Side-chain changes in a minibinder modelled against a DUF4363 family protein

The starting design is a helical minibinder of 69 residues that lays its second helix against a DUF4363 family protein from Bacillaceae, with some support from its first helix. All structures and shifts in binding described here come from computation, not from measurement.

The target sequence, which may be one domain of the protein, is: MNKLLVLCCFLFLTACTNQIGGKPFFEHIDKLEDGLDQPNWEELSIQAKELKKMYEKNKWKIQLLGDEGEYESLNESLNNLLATIKEEDALTTRMELATILTLFEDIYSL

The starting binder sequence is: QNLADFSDEELLELAAAYKEDGERQVREFAERNPGNPDLVRSVRKFMKRLVTPIILEFAEEVERRRRAA

Structure prediction before any mutation:
């Protein structure tokens, strides 16, 4: 009934090294979110540019994990994040971070 | 795991094949369950949770080999 894929997934679930991917992205997003409580916009800009660079470096893996809509939306939202920080708009920056978090969660199946 | 038996290209092809097979199974489930979008959404999430770790394992092995080269 079930395909070999389901059996492989059971073997994966019993493996000692079940690592959830994407941890550096989620840690970086948390840092940005925390930084918005008392914003230093120059520091936030540096951190957001680092997040985008990290995305670009790992884009090949993200494209394997996500569908085209997910990673294209993620790229757009990362650019929008930089724009909202340039405008020093905390509300829209929080909204973009929430969108980016949701997209990473979807891509890494969390 | 027999990852050592596969080249980088074979691992990426396997990752893509697992992704496609998971997507195909969700499409077939959706066709069998028209009018049940909440159930289909749940099945899609479940399938992605099963398949994503396999794809990651293959992709991360390729990355490890590239760093070691």
């Amino acid at each position: 009934m079930n395909k070999l894929l389901v059996l492989c997934c059971f073997l994966f679930l019993t493996a000692c090294t079940n690592q959830i991917g994407g941890k550096p992205f989620f840690e970086h997003i948390d840092k940005l979110e925390d930084g918005l409580d008392q914003p230093n916009w120059e520091e936030l800009s540096i951190q957001a540019k680092e997040l985008k660079k990290m995305y670009e470096k790992n884009k090949w893996k993200i494209q394997l994990l996500g569908d085209e809509g997910e990673y294209e939306s993620l790229n757009e939202s990362l650019n929008n994040l930089l724009a909202t920080i340039k405008e020093e708009d905390a509300l829209t920056t929080r909204m973009e971070l929430a969108t980016i978090l949701t997209l990473f969660e979807d891509i890494y199946s969390l | 795991q027999n990852l050592a038996d596969f080249s980088d290209e074979e691992l990426l092809e396997l990752a893509a094949a697992y992704k496609e097979d998971g997507e195909r199974q969700v499409r077939e489930f959706a066709e069998r369950n028209p009018g049940n979008p909440d159930l289909v959404r749940s099945v899609r999430k479940f399938m992605k949770r099963l398949v994503t770790p396999i794809i990651l394992e293959f992709a991360e092995e390729v990355e490890r080999r590239r760093r070691a080269a």

On the binder's second helix, Lys48 pairs with target Glu70, and Thr52 rests against target Tyr108 and Ser109. Binder Ile55 and Leu56 cover a hydrophobic patch formed by target Leu64, Leu65 and Tyr108, while binder Ala59 and Glu63 meet target Trp60 and Lys61. From the first helix, binder Lys19 reaches the target backbone around Leu64. Each variant is built on the best design up to that point, called the parent, and all changes are to the binder.

The first variant, p.Arg24Met, alters a first-helix residue that has no persistent contact with the target. The change has essentially no effect on predicted binding, and the parent is retained. Methionine finds no lasting partner either, which suggests that this position contributes little to the interface.

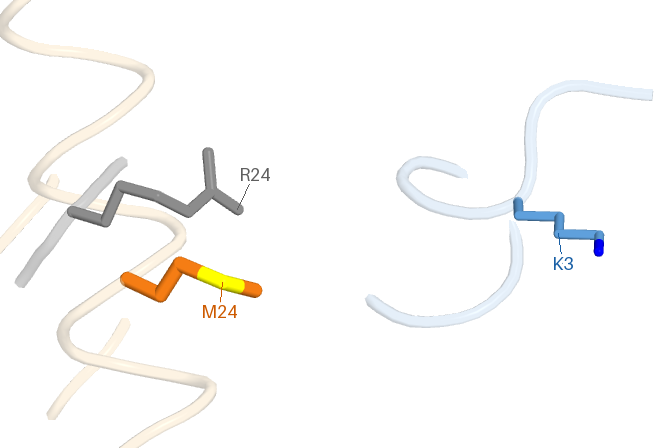
The p.Arg24Met site and target Lys3, with the old side chain in gray, the new one in orange and the target in blue. Dashes in these pictures mark polar contacts in a single prediction; only those that persist from model to model count as bonds in the text.

In p.Lys19Glu with p.Leu56Lys, the original lysine hydrogen-bonds to the backbone of target Gln63, Leu64 and Gly66, and the leucine lies against target Leu65 and Tyr108. Per the model, binding moves sharply downward relative to the parent, and the binder cannot be placed reliably. Glutamate cannot donate hydrogen bonds to backbone carbonyls, and lysine would bring a charge onto a hydrophobic patch, so either change could be responsible.

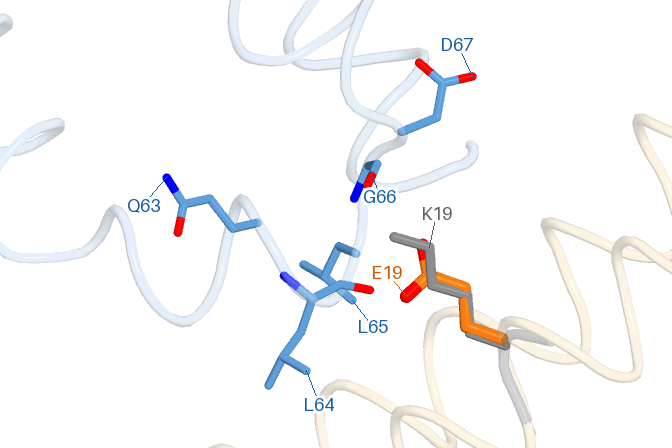
The p.Lys19Glu change, laid onto the parent's pose beside target Gln63 to Asp67.

The pair p.Arg44Lys and p.Lys48Arg exchanges basic residues on the second helix. Binder Arg44 has no stable partner, whereas Lys48 forms a salt bridge with target Glu70 and hydrogen bonds with target Asp106 and Ser109. With these changes, the predicted hold on the target tightens greatly, and the variant becomes the parent. The binder shifts position, and its Lys44 pairs with target Asp67. Binder Arg48 bridges target Asp67 and Glu70 while bonding to the backbone of target Leu65 and Asp106. Arginine's broad guanidinium group plausibly suits this cluster of oxygen atoms, although the gain belongs to the two changes together.

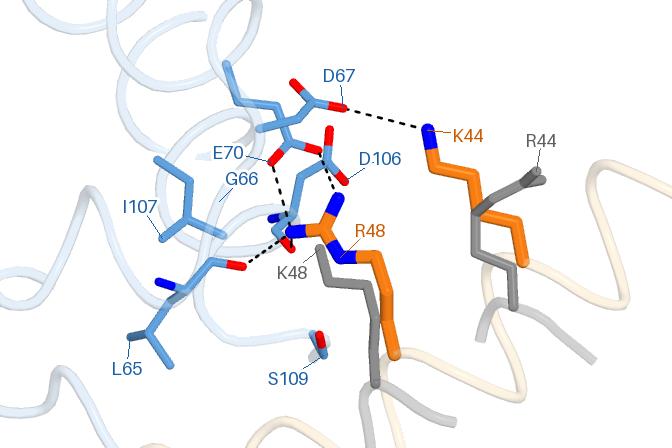
The p.Arg44Lys and p.Lys48Arg changes, with target residues including Leu65, Asp67, Glu70 and Asp106.

The changes p.Glu10Arg and p.Arg48Val replace a first-helix glutamate without steady contacts and the arginine that spans target Asp67 and Glu70. Together they greatly weaken predicted binding, leaving no dependable pose. Valine is short and nonpolar, so loss of the arginine's network is the likelier cause, though the charge reversal at binder position 10 is not tested separately.

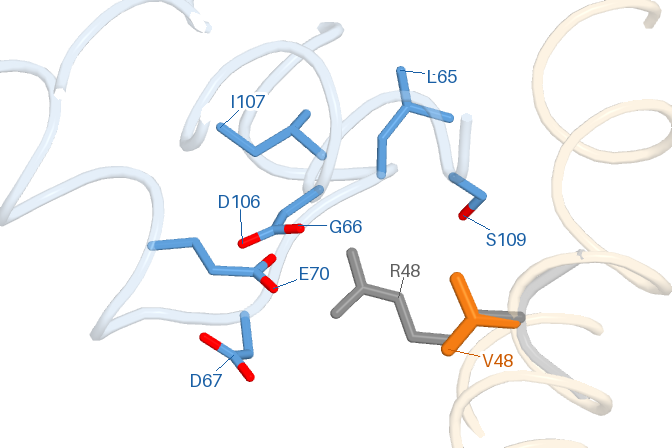
The p.Arg48Val change on the parent's pose, with target Leu65, Asp67, Glu70 and Asp106.

Another variant combines p.Arg48Ile, at the same acidic site, with p.Ala59Tyr, where the alanine sits against target Trp60 and Lys61. Modelled binding falls far below that of the parent, and the arrangement of the complex is uncertain. Isoleucine cannot form salt bridges, and tyrosine may be too large for the alanine's place.

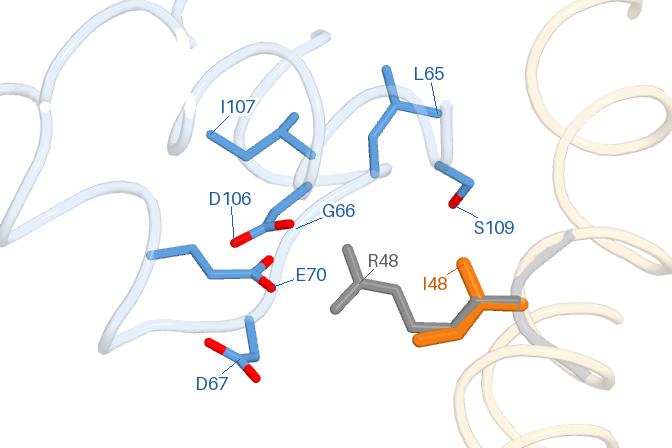
The p.Arg48Ile change, superposed on the parent's pose near target Asp67, Glu70 and Asp106.

The single change p.Arg49Ser shortens a second-helix residue that only grazes target Ser109. The computed hold tightens, and the change is carried forward. The serine makes just glancing contact with target Leu11, Thr14, Asn18 and Ser109, which does not explain the gain.

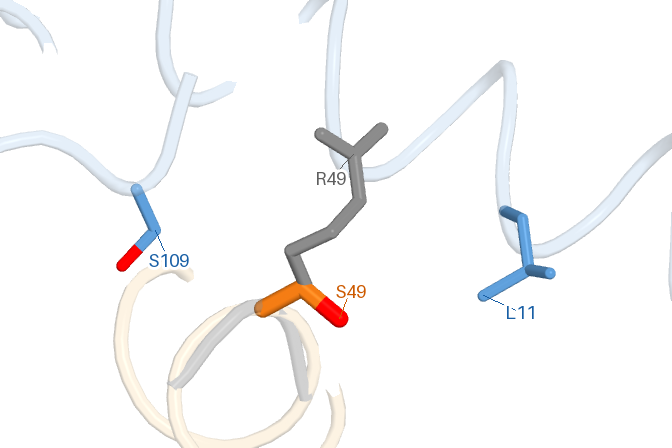
The p.Arg49Ser change with target Leu11 and Ser109, the earlier binder laid onto the new pose.

In p.Arg48Ser with p.Pro53Leu, the residues replaced are the arginine at the target's acidic site and a second-helix proline resting on target Thr14 and Thr17. The combination is predicted to weaken binding severely, and no trustworthy pose emerges. Serine is polar but probably lacks the reach and charge to stand in for arginine. The leucine may impose a cost of its own.

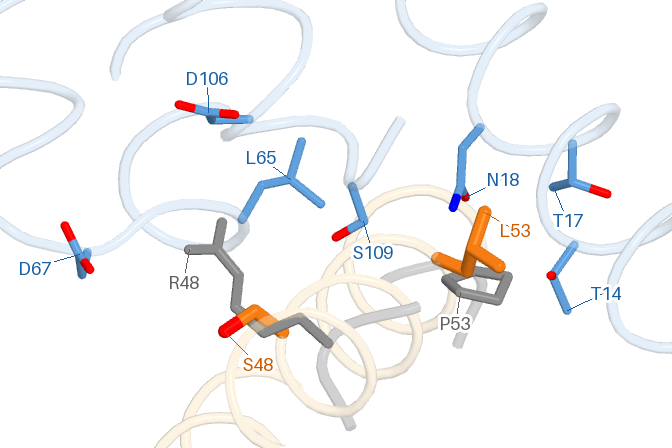
The p.Arg48Ser and p.Pro53Leu changes on the parent's pose, with target Thr14, Thr17, Asp67 and Glu70.

The changes p.Met47Ile and p.Glu63Asp both lie on the second helix. The methionine has no regular target contact, while the glutamate leans on target Trp60 and pairs with target Lys61. Per the model, binding moves upward, and both changes enter the parent. Binder Ile47 also lacks a steady partner, but Asp63 keeps the glutamate's interactions and adds packing against target Lys61, which gains a salt bridge from binder Glu60. The shorter acid may arrange these charges better, although an indirect effect of the isoleucine is also possible.

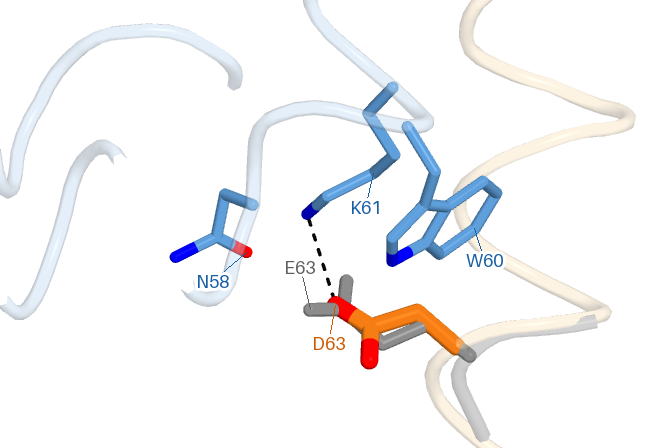
The p.Glu63Asp change beside target Asn58, Trp60 and Lys61.

With p.Ala59Phe, an aromatic side chain replaces the methyl group facing target Trp60 and Lys61. The predicted hold loosens markedly. The ring reaches target Leu64 and Leu65 as well, but binder Ala15 and Ile55 lose their packing on target Leu64, and binder Glu60 loses its salt bridge. Although binder Lys19 gains a backbone hydrogen bond, the ring appears to displace more useful contacts than it supplies.

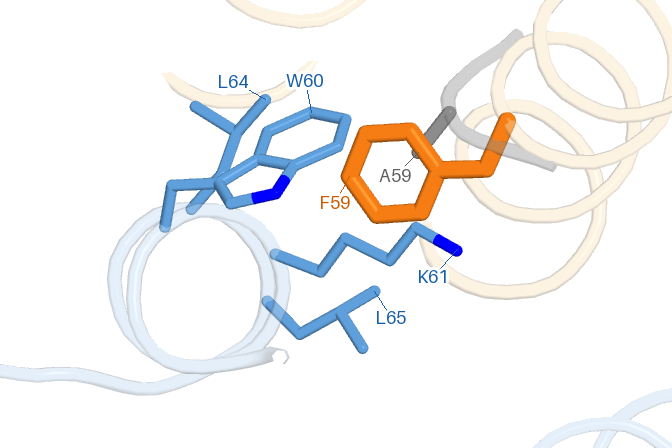
The p.Ala59Phe change among target Trp60, Lys61, Leu64 and Leu65.

The pair p.Gly22Thr and p.Ser49Arg replaces a first-helix glycine with no lasting target contact and the serine that brushes target Thr14, Asn18 and Ser109. It improves predicted binding and is kept. The restored arginine now hydrogen-bonds to target Thr14 and lies against target Thr14 and Ala15, while binder Pro53 gains contact with target Asn18. Since removing this arginine was favorable earlier, its value seems to depend on context. Binder Thr22 finds no steady partner but could stiffen the helix relative to glycine, so neither change takes sole credit.

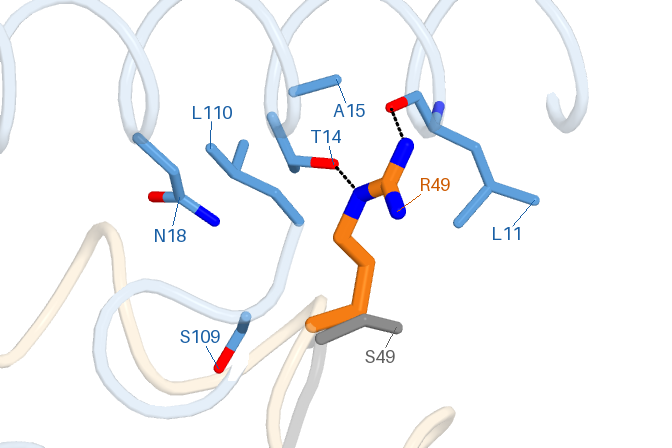
The p.Ser49Arg change, with target residues including Thr14, Ala15, Asn18 and Ser109.

In p.Leu56Ala with p.Arg66Val, the original leucine nestles among target Asn18, Gly21, Leu65 and Tyr108, and the arginine, late in the second helix, skims target Trp60. Computed binding moves downward from the parent. The alanine touches target Ile20 instead, the valine has no stable contact, and binder Thr52 parts from target Asn18. New packing by binder Arg49 and Glu60 apparently fails to make up for the leucine's hydrophobic bulk.

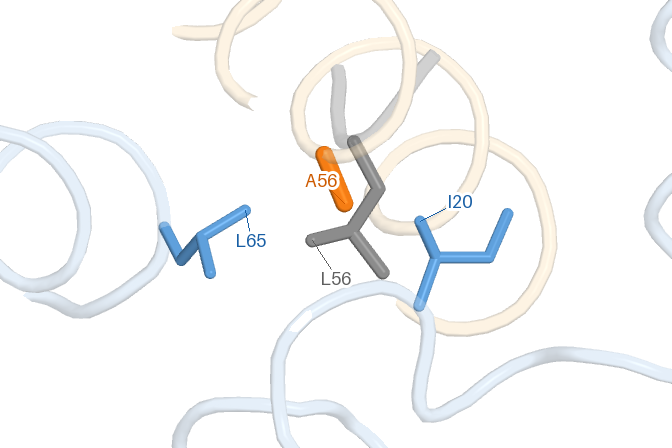
The p.Leu56Ala change with target Ile20 and Leu65, the parent laid onto the variant's pose.

The changes p.Lys19Leu and p.Lys44Arg affect the lysine bonded to the backbone of target Gln63 and Gly66 and the lysine paired with target Asp67. The modelled hold loosens greatly. Binder Leu19 still touches target Leu64, but its side chain cannot hydrogen-bond. Binder Arg44 engages target Asp67 and Glu70, while binder Arg48 loses its bridge to that aspartate. Both the missing backbone bonds and competition between the arginines may contribute.

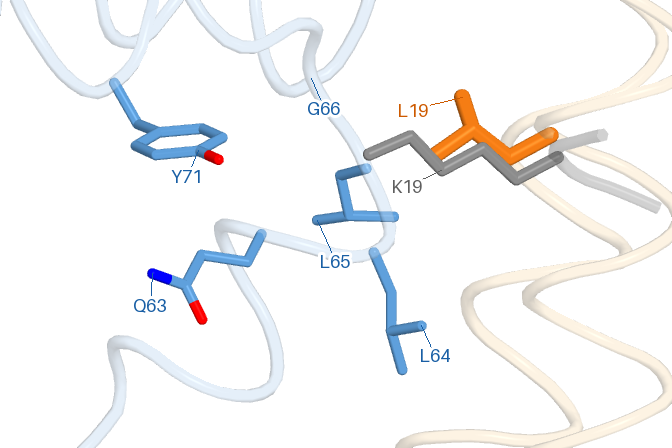
The p.Lys19Leu change beside target Gln63 to Gly66 and Tyr71.

The pair p.Ile55Leu and p.Ala59Leu alters the isoleucine covering target Leu64 and Leu65 and the alanine beside target Trp60 and Lys61. It has no appreciable effect on predicted binding and is not adopted. Binder Leu55 keeps only target Leu65, binder Leu59 meets target Lys61, Leu64 and Leu65, and binder Ala15 loses target Leu64. Hydrophobic contact seems simply to be redistributed, and in this pairing position 59 tolerates a larger aliphatic side chain.

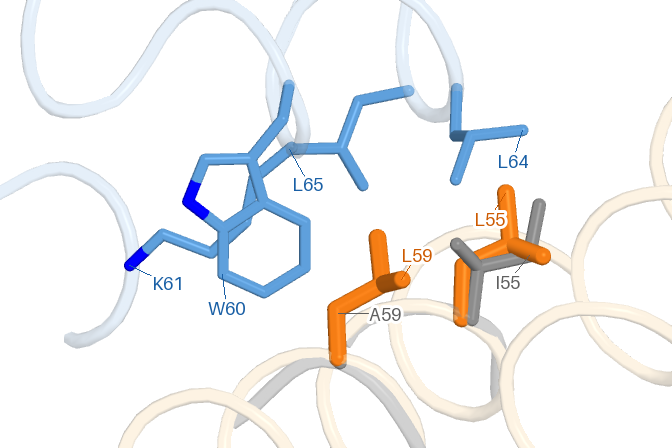
The p.Ile55Leu and p.Ala59Leu changes against target Trp60, Lys61, Leu64 and Leu65.

In p.Lys19Trp with p.Ile55Tyr, aromatic residues replace the lysine bonded to the target backbone and the isoleucine on target Leu64 and Leu65. Per the model, binding drops steeply relative to the parent, with no well-defined placement of the binder. Both original residues touch target Leu64, so the rings may crowd it, in addition to removing the lysine's hydrogen bonds.

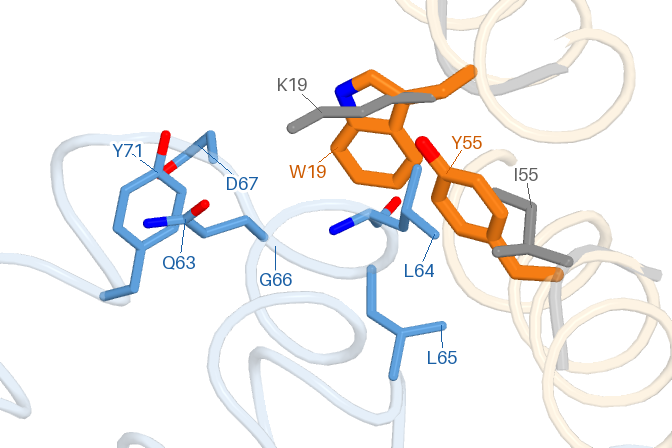
The p.Lys19Trp and p.Ile55Tyr changes on the parent's pose, with target Gln63 to Asp67 and Tyr71.

The changes p.Arg48Leu and p.Glu60Gln replace the arginine paired with target Asp67 and Glu70 and the glutamate paired with target Lys61. The predicted hold becomes far looser. The leucine only brushes target Ser109, the glutamine hardly reaches target Gly21, and binder Thr52 loses target Asn18. Removing salt bridges at separate points along the helix is the probable cause.

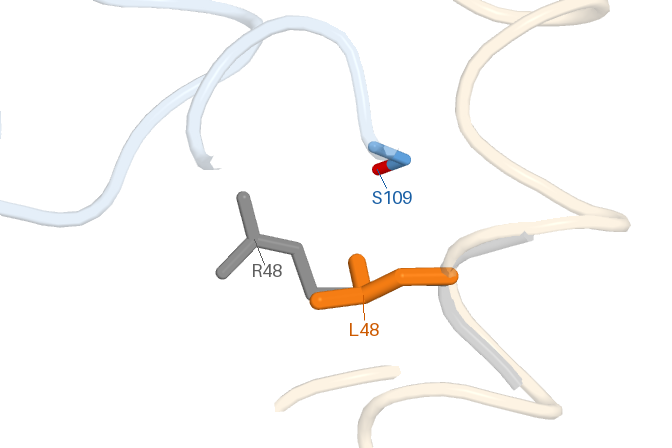
The p.Arg48Leu change with target Ser109, the parent superposed on the variant's pose.

The single change p.Thr52Phe replaces a residue that fits against target Asn18, Tyr108 and Ser109 and hydrogen-bonds to the serine. It weakens computed binding greatly. Phenylalanine keeps these neighbors and adds target Leu65, but the hydrogen bond disappears. Binder Pro53 also loses target Asn18, and binder Leu56 loses target Tyr108, suggesting that the site prefers a small, polar residue.

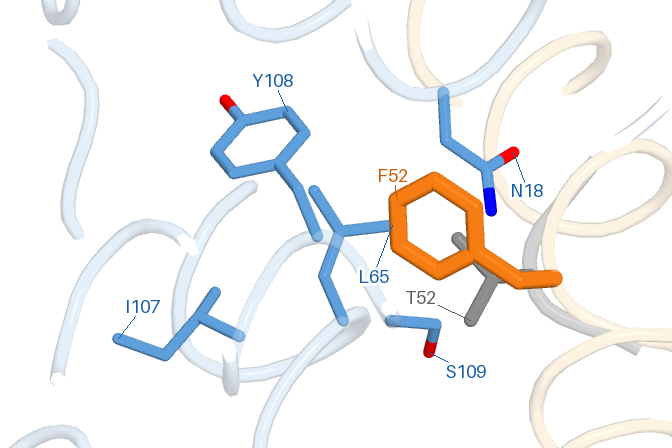
The p.Thr52Phe change among target Asn18, Leu65, Ile107, Tyr108 and Ser109.

In p.Gln25Arg with p.Thr52Val, a first-helix glutamine without steady contacts changes alongside the threonine bonded to target Ser109. Modelled binding moves downward relative to the parent. Binder Arg25 finds no regular partner, and the valine packs against target Tyr108 and Ser109 without the hydrogen bond or the contact with target Asn18. Binder Arg48 and Arg49 gain hydrogen bonds involving backbone atoms, but Arg48 loses its salt bridges. Because valine is close to threonine in size, the result points to the hydroxyl group, though the accompanying change prevents a firm assignment.

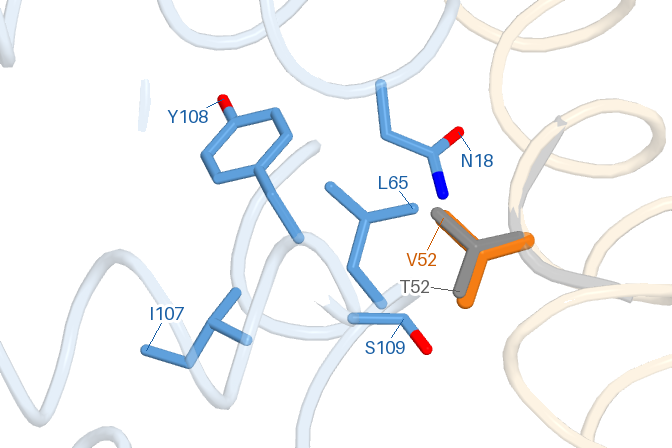
The p.Thr52Val change, with target residues including Asn18, Tyr108 and Ser109.

The pair p.Pro53Thr and p.Arg66Ile replaces the proline seated on target Thr14, Thr17 and Asn18 and the arginine lightly touching target Trp60. The predicted hold loosens sharply. The threonine stays against target Thr14 and Thr17 and hydrogen-bonds to target Asn18, while the isoleucine makes no persistent contact. These contacts do not account for so large a loss, although proline may give the helix a shape that suits the target.

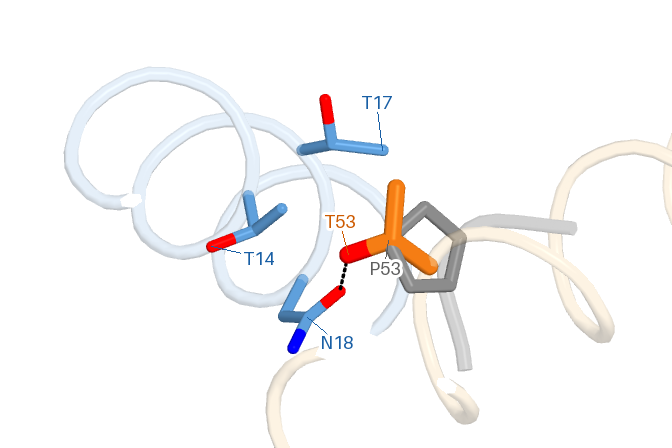
The p.Pro53Thr change beside target Thr14, Thr17 and Asn18.

The best design overall is the parent produced by p.Gly22Thr with p.Ser49Arg. It differs from the start by p.Gly22Thr, p.Arg44Lys, p.Met47Ile, p.Lys48Arg and p.Glu63Asp, position 49 having returned to arginine. Its interface is modelled with confidence, and it is predicted to bind far better than the starting design.

Its sequence is: QNLADFSDEELLELAAAYKEDTERQVREFAERNPGNPDLVRSVKKFIRRLVTPIILEFAEEVDRRRRAA

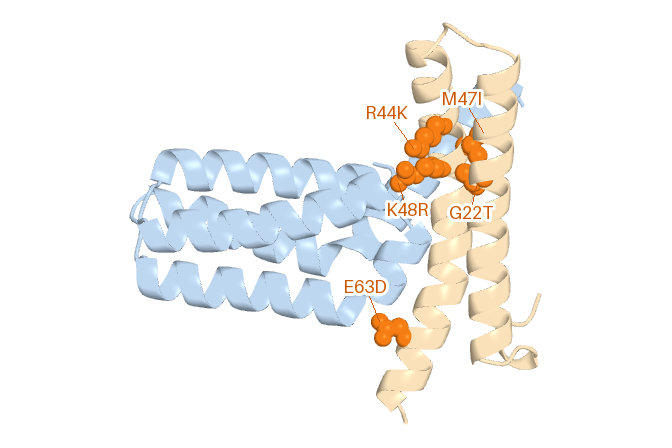
The whole final complex, with the target in pale blue, the binder in pale orange and the side chains that differ from the start as orange spheres.

Against this target, the predictions favor a helix with a hydrophobic center and complementary charges on either side. At one end they favor binder Arg48, accompanied by Lys44, facing target Asp67 and Glu70. Every variant with an uncharged residue at position 48 is predicted to bind much more weakly, although each carries another change. At the other end they favor acidic binder residues, Glu60 and Asp63, around target Lys61. From the first helix, binder Lys19 supplies a hydrogen-bond donor suited to the target backbone at Gln63 and Gly66.

Between the charged sites, the predictions favor substantial aliphatic side chains at binder positions 55 and 56, covering target Leu64, Leu65 and Tyr108. They also favor binder Thr52 bonded to target Ser109 and, less certainly, binder Pro53 against target Thr14, Thr17 and Asn18. Alanine suffices at binder position 59, and the preference at position 49 appears to depend on its surroundings. The changes to avoid, on this computed evidence, are removing the positive charge at binder position 19 or 48, shrinking or charging position 56, and placing aromatic rings at position 52 or 59, where new contacts come at the expense of those made by neighboring residues.